# Reading the interface between a minibinder and OsmC

The target is osmotically inducible protein OsmC from Synechococcales, possibly a single domain of it: MSPQRTFQFRLRSSHAAPDRATEGLVVEFLTDSGQWEPQQLSLTMPGFRIYLIALLLCQHVYLVANAREKAIPLQQVEADFVVTTSSDWIIDSVDGDFRIRLDANASAQERNLADADAIAYMQERMKLCPISRNLPESVRKRIDLTALS

The starting binder has 70 residues: GEDLDLFSEEELEELAGSDNFPLAFAALYLMAANGGSPERIRRVISYFPDDDADFFYDMLRDAFGFERES

Here is the predicted structure of the unmutated complex.
């Protein structure tokens, strides 16, 4: 049985009033040496890594877009993103753990827009991003979205 | 360092000649996220067919408030 390969990314983004557009975004990759390395795309980067970064960003855009549509006072997104493959580079699983923080200066009414139903809706919408929806059905996909206090 | 642009002009031309949607999407997303020149972002998008361009602009608007035309 060939050993499994694991690819680990993390993401941070910030968002500001009034339109909650993404202001800053950093994607990091965990290298073989155990160092988290900020990622800058280039044509010399391994194509599979580019694909995985695009998958992560595709899920991120669906999170942000749906939060803005619901007028959720988004301030920060953090994510841990883990992909496993067979030794032949066949994707077995994609696991995303997304966490959002709301603007502490927003009213209680605005902050309450991020209720359990909204979070569940956004979580399901993130699975429908174009790159995610084109993963083979054999791939186990998990997206967990939580709102932090 | 000066890491304001993700790609050289030569790389942008190669990108436009490919069907590599994930690379194009990731490049445009990170350029917008890192304050890349609006003119350069629009130029990269202009290299793609209208349907792809519409999709890219919709996503950049939704994520960053990026306007299709200045």
């Amino acid at each position: 049985m060939s050993p499994q390969r694991t690819f680990q990314f993390r993401l941070r983004s910030s968002h500001a009033a009034p339109d909650r557009a993404t202001e800053g975004l950093v994607v990091e990759f965990l290298t073989d040496s155990g160092q988290w390395e900020p990622q800058q795309l280039s044509l010399t980067m391994p194509g599979f890594r580019i694909y995985l970064i695009a998958l992560l960003l595709c899920q991120h855009v669906y999170l942000v877009a749906n939060a803005r549509e619901k007028a959720i006072p988004l301030q920060q997104v953090e994510a841990d993103f883990v992909v496993t493959t067979s030794s032949d580079w066949i994707i077995d699983s994609v696991d995303g753990d997304f966490r959002i923080r709301l603007d502490a200066n927003a009213s209680a009414q605005e902050r309450n827009l991020a209720d359990a139903d909204a979070i569940a809706y956004m979580q399901e919408r993130m699975k429908l991003c174009p790159i995610s929806r084109n993963l083979p059905e054999s791939v186990r996909k998990r997206i967990d979205l939580t709102a932090l206090s | 360092g000066e890491d304001l642009d993700l790609f050289s002009e030569e790389e942008l031309e190669e990108l436009a000649g490919s069907d590599n949607f994930p690379l194009a999407f990731a490049a445009l997303y990170l350029m917008a996220a890192n304050g890349g020149s609006p003119e350069r972002i629009r130029r990269v998008i202009s290299y793609f067919p209208d349907d792809d361009a519409d999709f890219f602009y919709d996503m950049l608007r939704d994520a960053f408030g990026f306007e299709r035309e200045s």

The site on the target combines a largely nonpolar helical face (I50 to R68, with P130 and I131), a strand carrying L25, and loops around T22 and Q39 to L43. All structures and binding effects here are predicted by a model, and none is an experimental result.

Each round changes the parent, the best design so far, and is compared with it. Residues belong to the binder unless marked as the target's.

## Helix 3 and the target's helical face

What do F7L, F25H and D62T do to the starting design? The variant ranks worse, with no dependable pose. In the parent, F7 lies on target S42 and L43, F25 on target L57 and C58, and D62 by target A65 and R68. Polar histidine may suit that greasy central patch poorly, though any of the substitutions could be responsible.

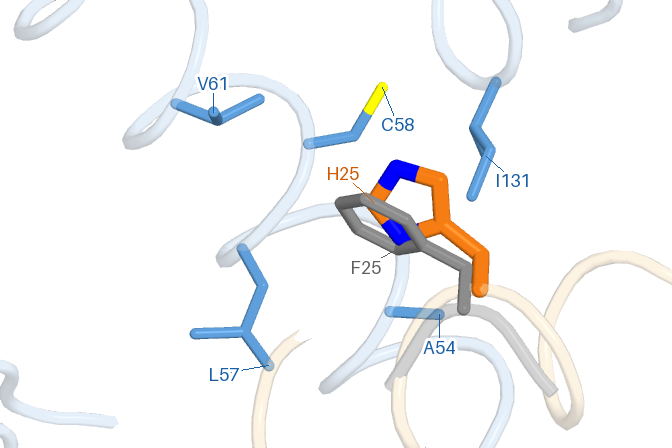
F25H near target L57 and C58, with the old side chain gray, the new one orange and target residues blue. Here and below, any dashes link polar atoms that lie close in one sampled model; a bond that most other predictions lack is treated as absent in the text.

How do P22A, A27G and Y29N fare? They come out behind in the prediction, and the binder's placement becomes uncertain. P22 rests on target Y51, while A27 only grazes target L41. Y29 spans target L25, L57, H60 and V61 and hydrogen-bonds to that histidine. Asparagine is probably too small to cover this surface, and glycine may loosen the helix.

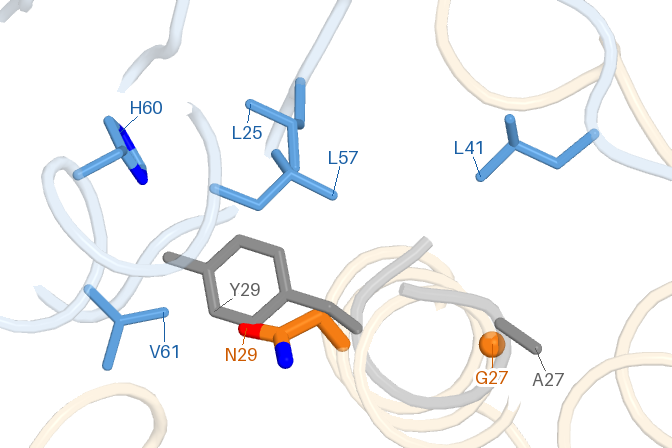
Y29N and A27G near target L25, L41, L57 and H60.

What about L23I, Y29S and R61W? This set ranks worse and yields no reliable complex. L23 touches target I50, and R61, in helix 5, bonds to target R68 through its backbone, which tryptophan could in principle still do. Losing the Y29 ring is the likelier problem.

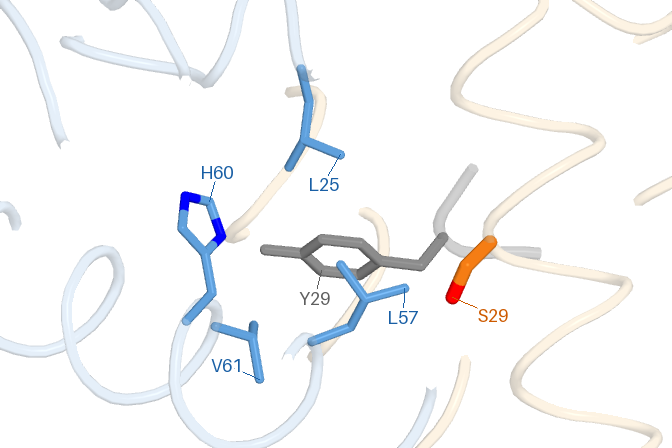
Y29S overlaid on the parent's pose, near target L25, L57, H60 and V61.

Suppose L23I and Y29S come with D62E and A63Y instead? The combination is expected to hurt, and the pose is again unresolved. Besides removing the ring at 29, it puts a bulky side chain where A63 approaches target T22 closely enough for backbone hydrogen bonding.

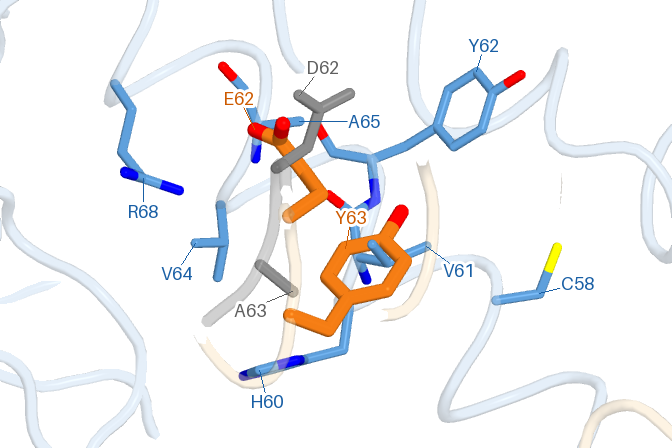
A63Y and D62E overlaid on the parent's pose, near target V61, A65 and R68.

## The N-terminal segment and helix 5

What does F7R do alone? It ranks worse, leaving no trustworthy pose. F7 sits in a loop against target S42 and L43. Arginine replaces a flat, nonpolar ring with a flexible, charged chain, which plausibly covers that leucine less well.

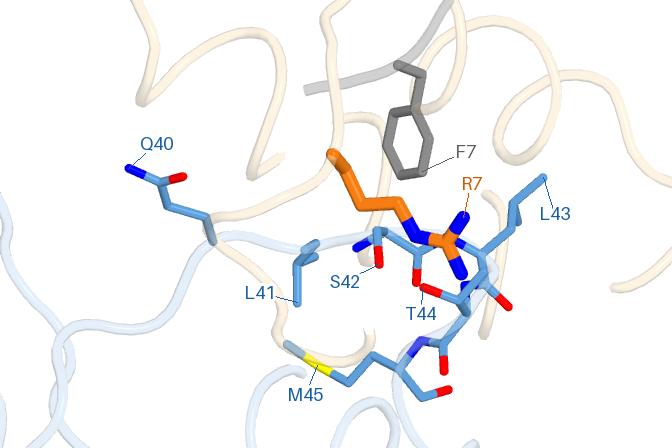
F7R overlaid on the parent's pose, near target S42 and L43.

How does the parent take E11R, M59Q and D62S? The variant falls behind in the prediction and cannot be placed with confidence. The charge reverses beside target L43, a polar amide replaces the methionine on target V61, and the acid near target R68 disappears. Their effects cannot be separated.

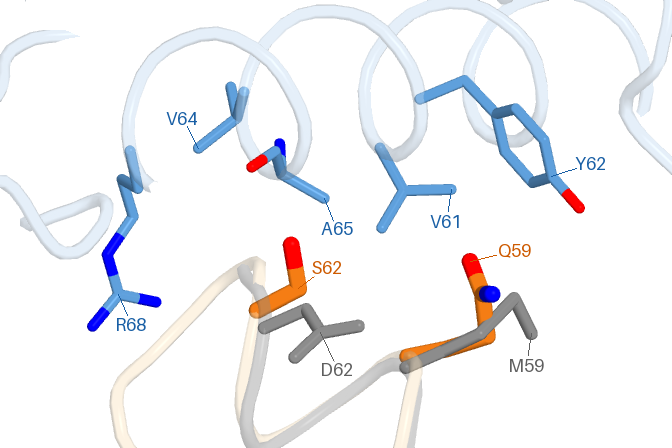
D62S and M59Q overlaid on the parent's pose, near target V61, A65 and R68.

What follows from F25Y, A33Q, R61W and G65W? The design ranks worse, without a settled pose. Tyrosine brings a hydroxyl to the patch at target L57 and C58. A33 lies against target L25 and G65 skims target A21 and R68, so enlarging either may cause crowding.

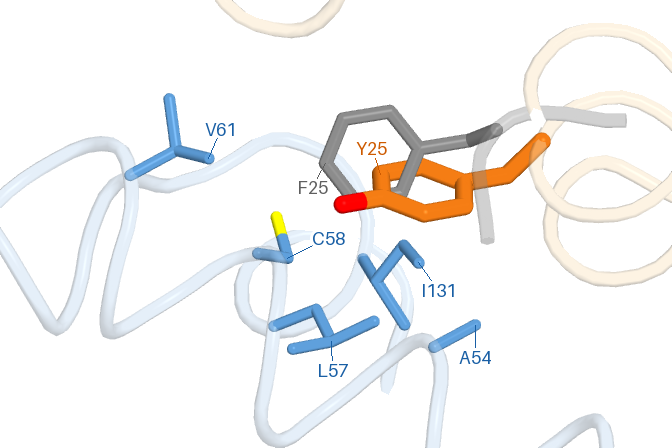
F25Y near target A54, L57 and C58.

And D3E, E11R and A63E? Together they are expected to hurt, and no clear binding arrangement emerges. D3 hydrogen-bonds to target Q40, a geometry that a longer acid might disturb. The charge at 11 flips again, and glutamate may fit poorly in the close approach to target T22.

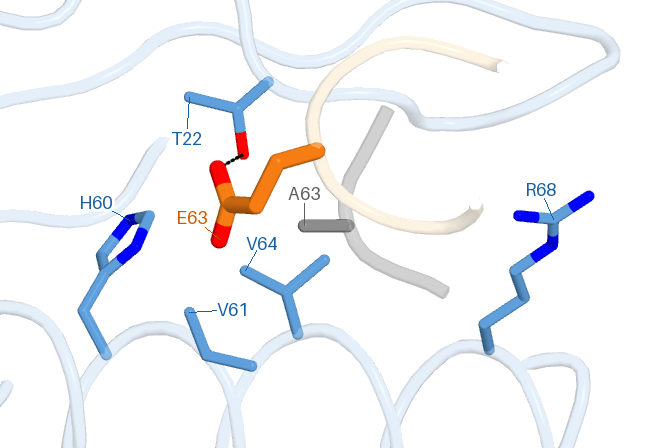
A63E near target T22, V61 and R68.

What happens with E11D, L23K and F55W? This design ranks far better and becomes the parent. D11 keeps the contact with target L43, and K23 still lies on target I50, presumably through its hydrocarbon stem. W55 reaches target C58 as well as target P130, which F55 already touched. Elsewhere, P22 gains target I131 and M59 gains target Y62. The broader ring is an appealing explanation, but no variant isolates it.

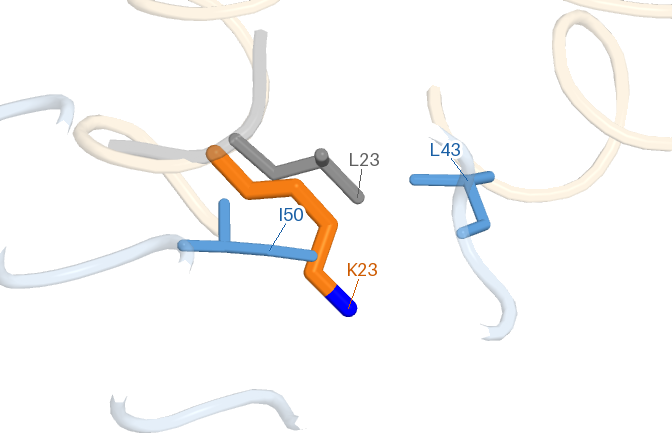
L23K near target L43 and I50.

Where do D11E, K23E and A63V leave that design? They put it behind in the prediction. E11 and E23 retain their neighbors, target L43 and I50. V63 touches target V61, V64 and A65 and bonds through its backbone to target R68, but the A63 hydrogen bonds to target T22 vanish, as does the D62 contact with target A65. The added packing may not repay those losses, although the charge reversal at 23 could also matter.

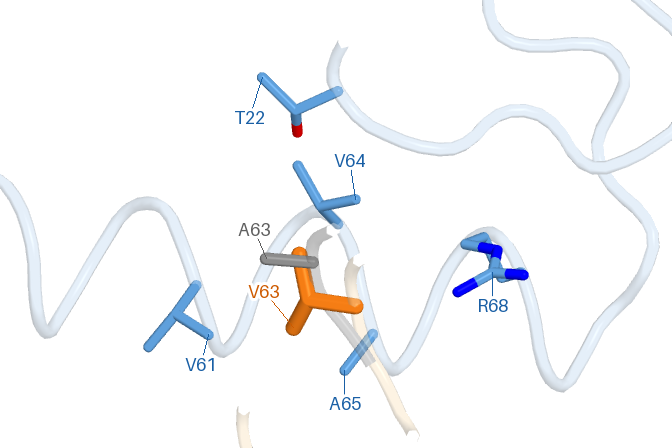
A63V near target T22, V61, V64, A65 and R68.

## The target's strand and loops beside the helical face

What is the effect of D3Y, L4M, A33G and N34Q? The variant ranks better and is carried forward. Position 3 has no lasting target contact in either this design or its parent. M4 newly meets target Q40, and the longer Q34 hydrogen-bonds to the backbone of target Q39. G33 brushes target E23, G24 and L25. F25 adds target A54 and A63 adds target V61, while the P22 and M59 contacts just gained are lost. Extra reach toward the loop may explain the improvement, but the credit stays with the set.

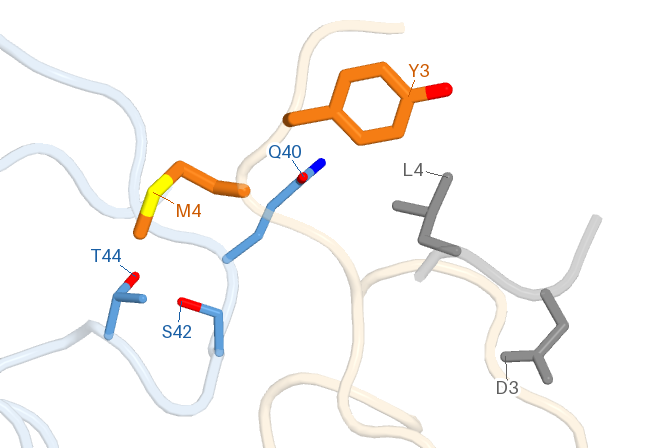
L4M and D3Y near target Q40 and S42, with the old binder overlaid on the new pose.

How do D5E, D11E, L30F and R61L compare? They rank far worse, and the model loses a definite pose. D5 has no stable target partner, D11 touches target L43, and R61 uses its backbone. L30 nestles between target L41 and L57, where a rigid phenyl ring may be too large.

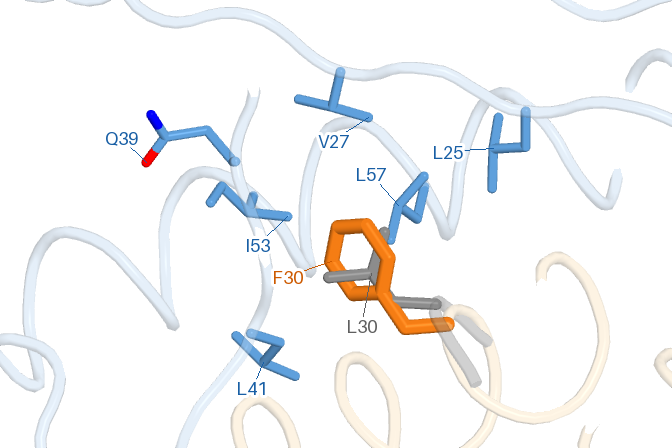
L30F near target L25, L41, I53 and L57.

What of K23E, F25H, Y29K and W55F? The result comes out far behind in the prediction, with no convincing pose. Both central aromatics give way to more polar residues over target L57, the charge beside target I50 reverses, and the ring on target P130 shrinks. Weaker nonpolar packing is a reasonable inference.

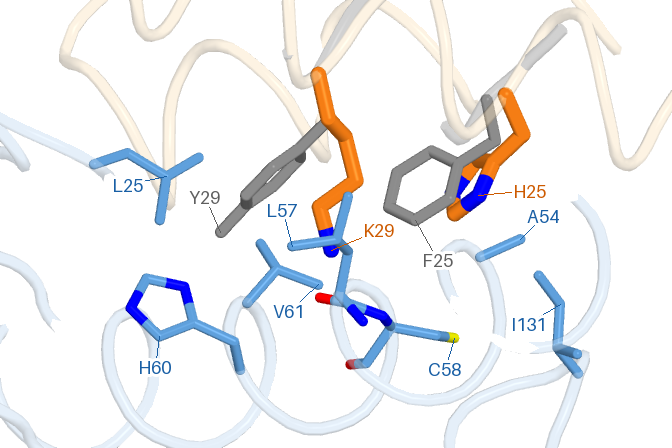
Y29K and F25H overlaid on the parent's pose, near target L57, C58, H60 and V61.

What does F64G do by itself? It is expected to hurt badly. F64 leans on target T22, whereas glycine makes only glancing contact with target A21, T22 and R68. M59 regains target Y62, evidently without compensating. The ring probably provides packing and may also support the end of helix 5.

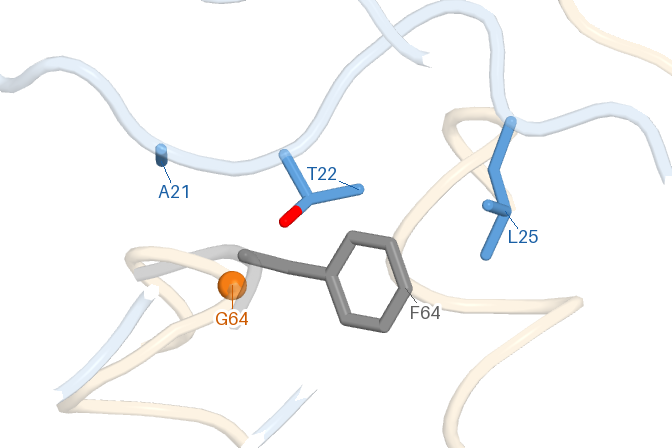
F64G near target A21, T22 and L25.

How does A27I perform alone? It ranks better and gives the new parent. Alanine hardly reaches target L41, but isoleucine packs against it, apparently filling a nonpolar gap. A backbone-to-backbone hydrogen bond also appears between G33 and target L25, suggesting that helix 3 seats more snugly.

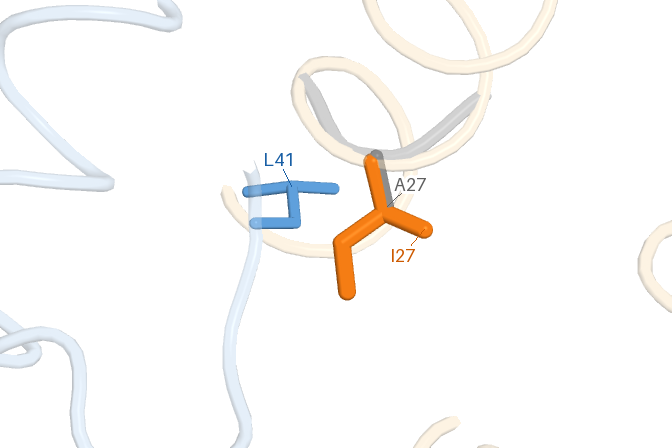
A27I beside target L41.

## Helix 3 along target I50 to V61

What comes of A26R, Y29P, L30F and A63L? The variant ranks far worse and has no credible pose. Arginine demands room where A26 fits against target I50 and A54. Proline can kink the helix, and it removes the Y29 hydrogen bonds to target H60 and the backbone of target V61. Positions 30 and 63 also grow in close quarters.

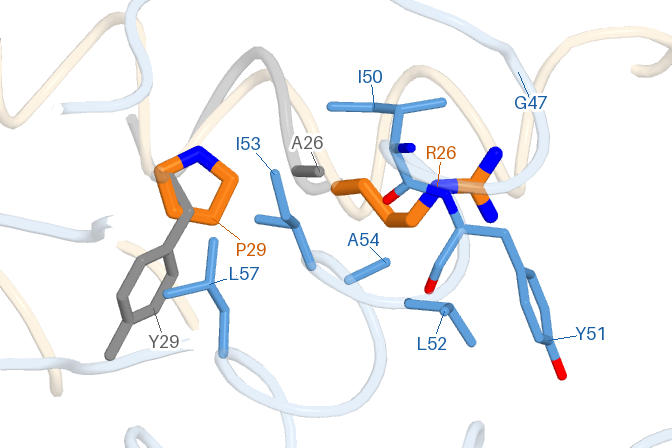
A26R and Y29P overlaid on the parent's pose, near target I50, A54 and L57.

How do P22W, F25I, G33N and F64L turn out? They land far behind in the prediction, with the placement in doubt. Tryptophan may crowd target Y51 and I131, and asparagine may obstruct the backbone approach to target L25. Aliphatic chains replace the rings on target L57 and T22, so staying nonpolar may not be enough.

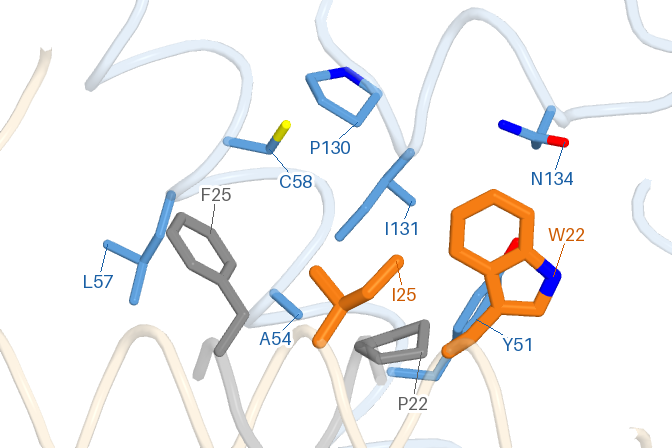
F25I and P22W near target Y51, L57, C58 and I131.

## What the target asks of a binder

The best design keeps D3Y, L4M, E11D, L23K, A27I, A33G, N34Q and F55W. It ranks far better than the start, and its interface is confidently predicted: GEYMDLFSEEDLEELAGSDNFPKAFAILYLMAGQGGSPERIRRVISYFPDDDADWFYDMLRDAFGFERES

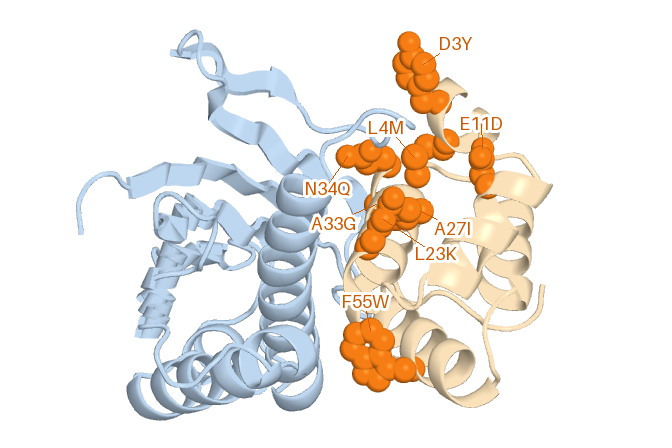
The final complex, with the target pale blue, the binder pale orange and side chains that differ from the start as orange spheres.

The predictions favor a nonpolar face on helix 3: F25 and Y29 over target L57, with the tyrosine bonded to target H60, and I27 and L30 against target L41. Small residues appear to suit 26, 33 and 63, where the binder comes close to target A54, L25 and T22. At the edges, the model favors keeping F7 on target L43 and F64 on target T22. M4, D11, K23, Q34 and W55 belong to favored sets, with their separate contributions unknown.

Single substitutions give the firmest guidance: the predictions reward isoleucine at 27 and penalize arginine at 7 and glycine at 64. Grouped substitutions argue more tentatively against replacing F25 or Y29, enlarging L30, or adding bulk where the binder sits close to the target.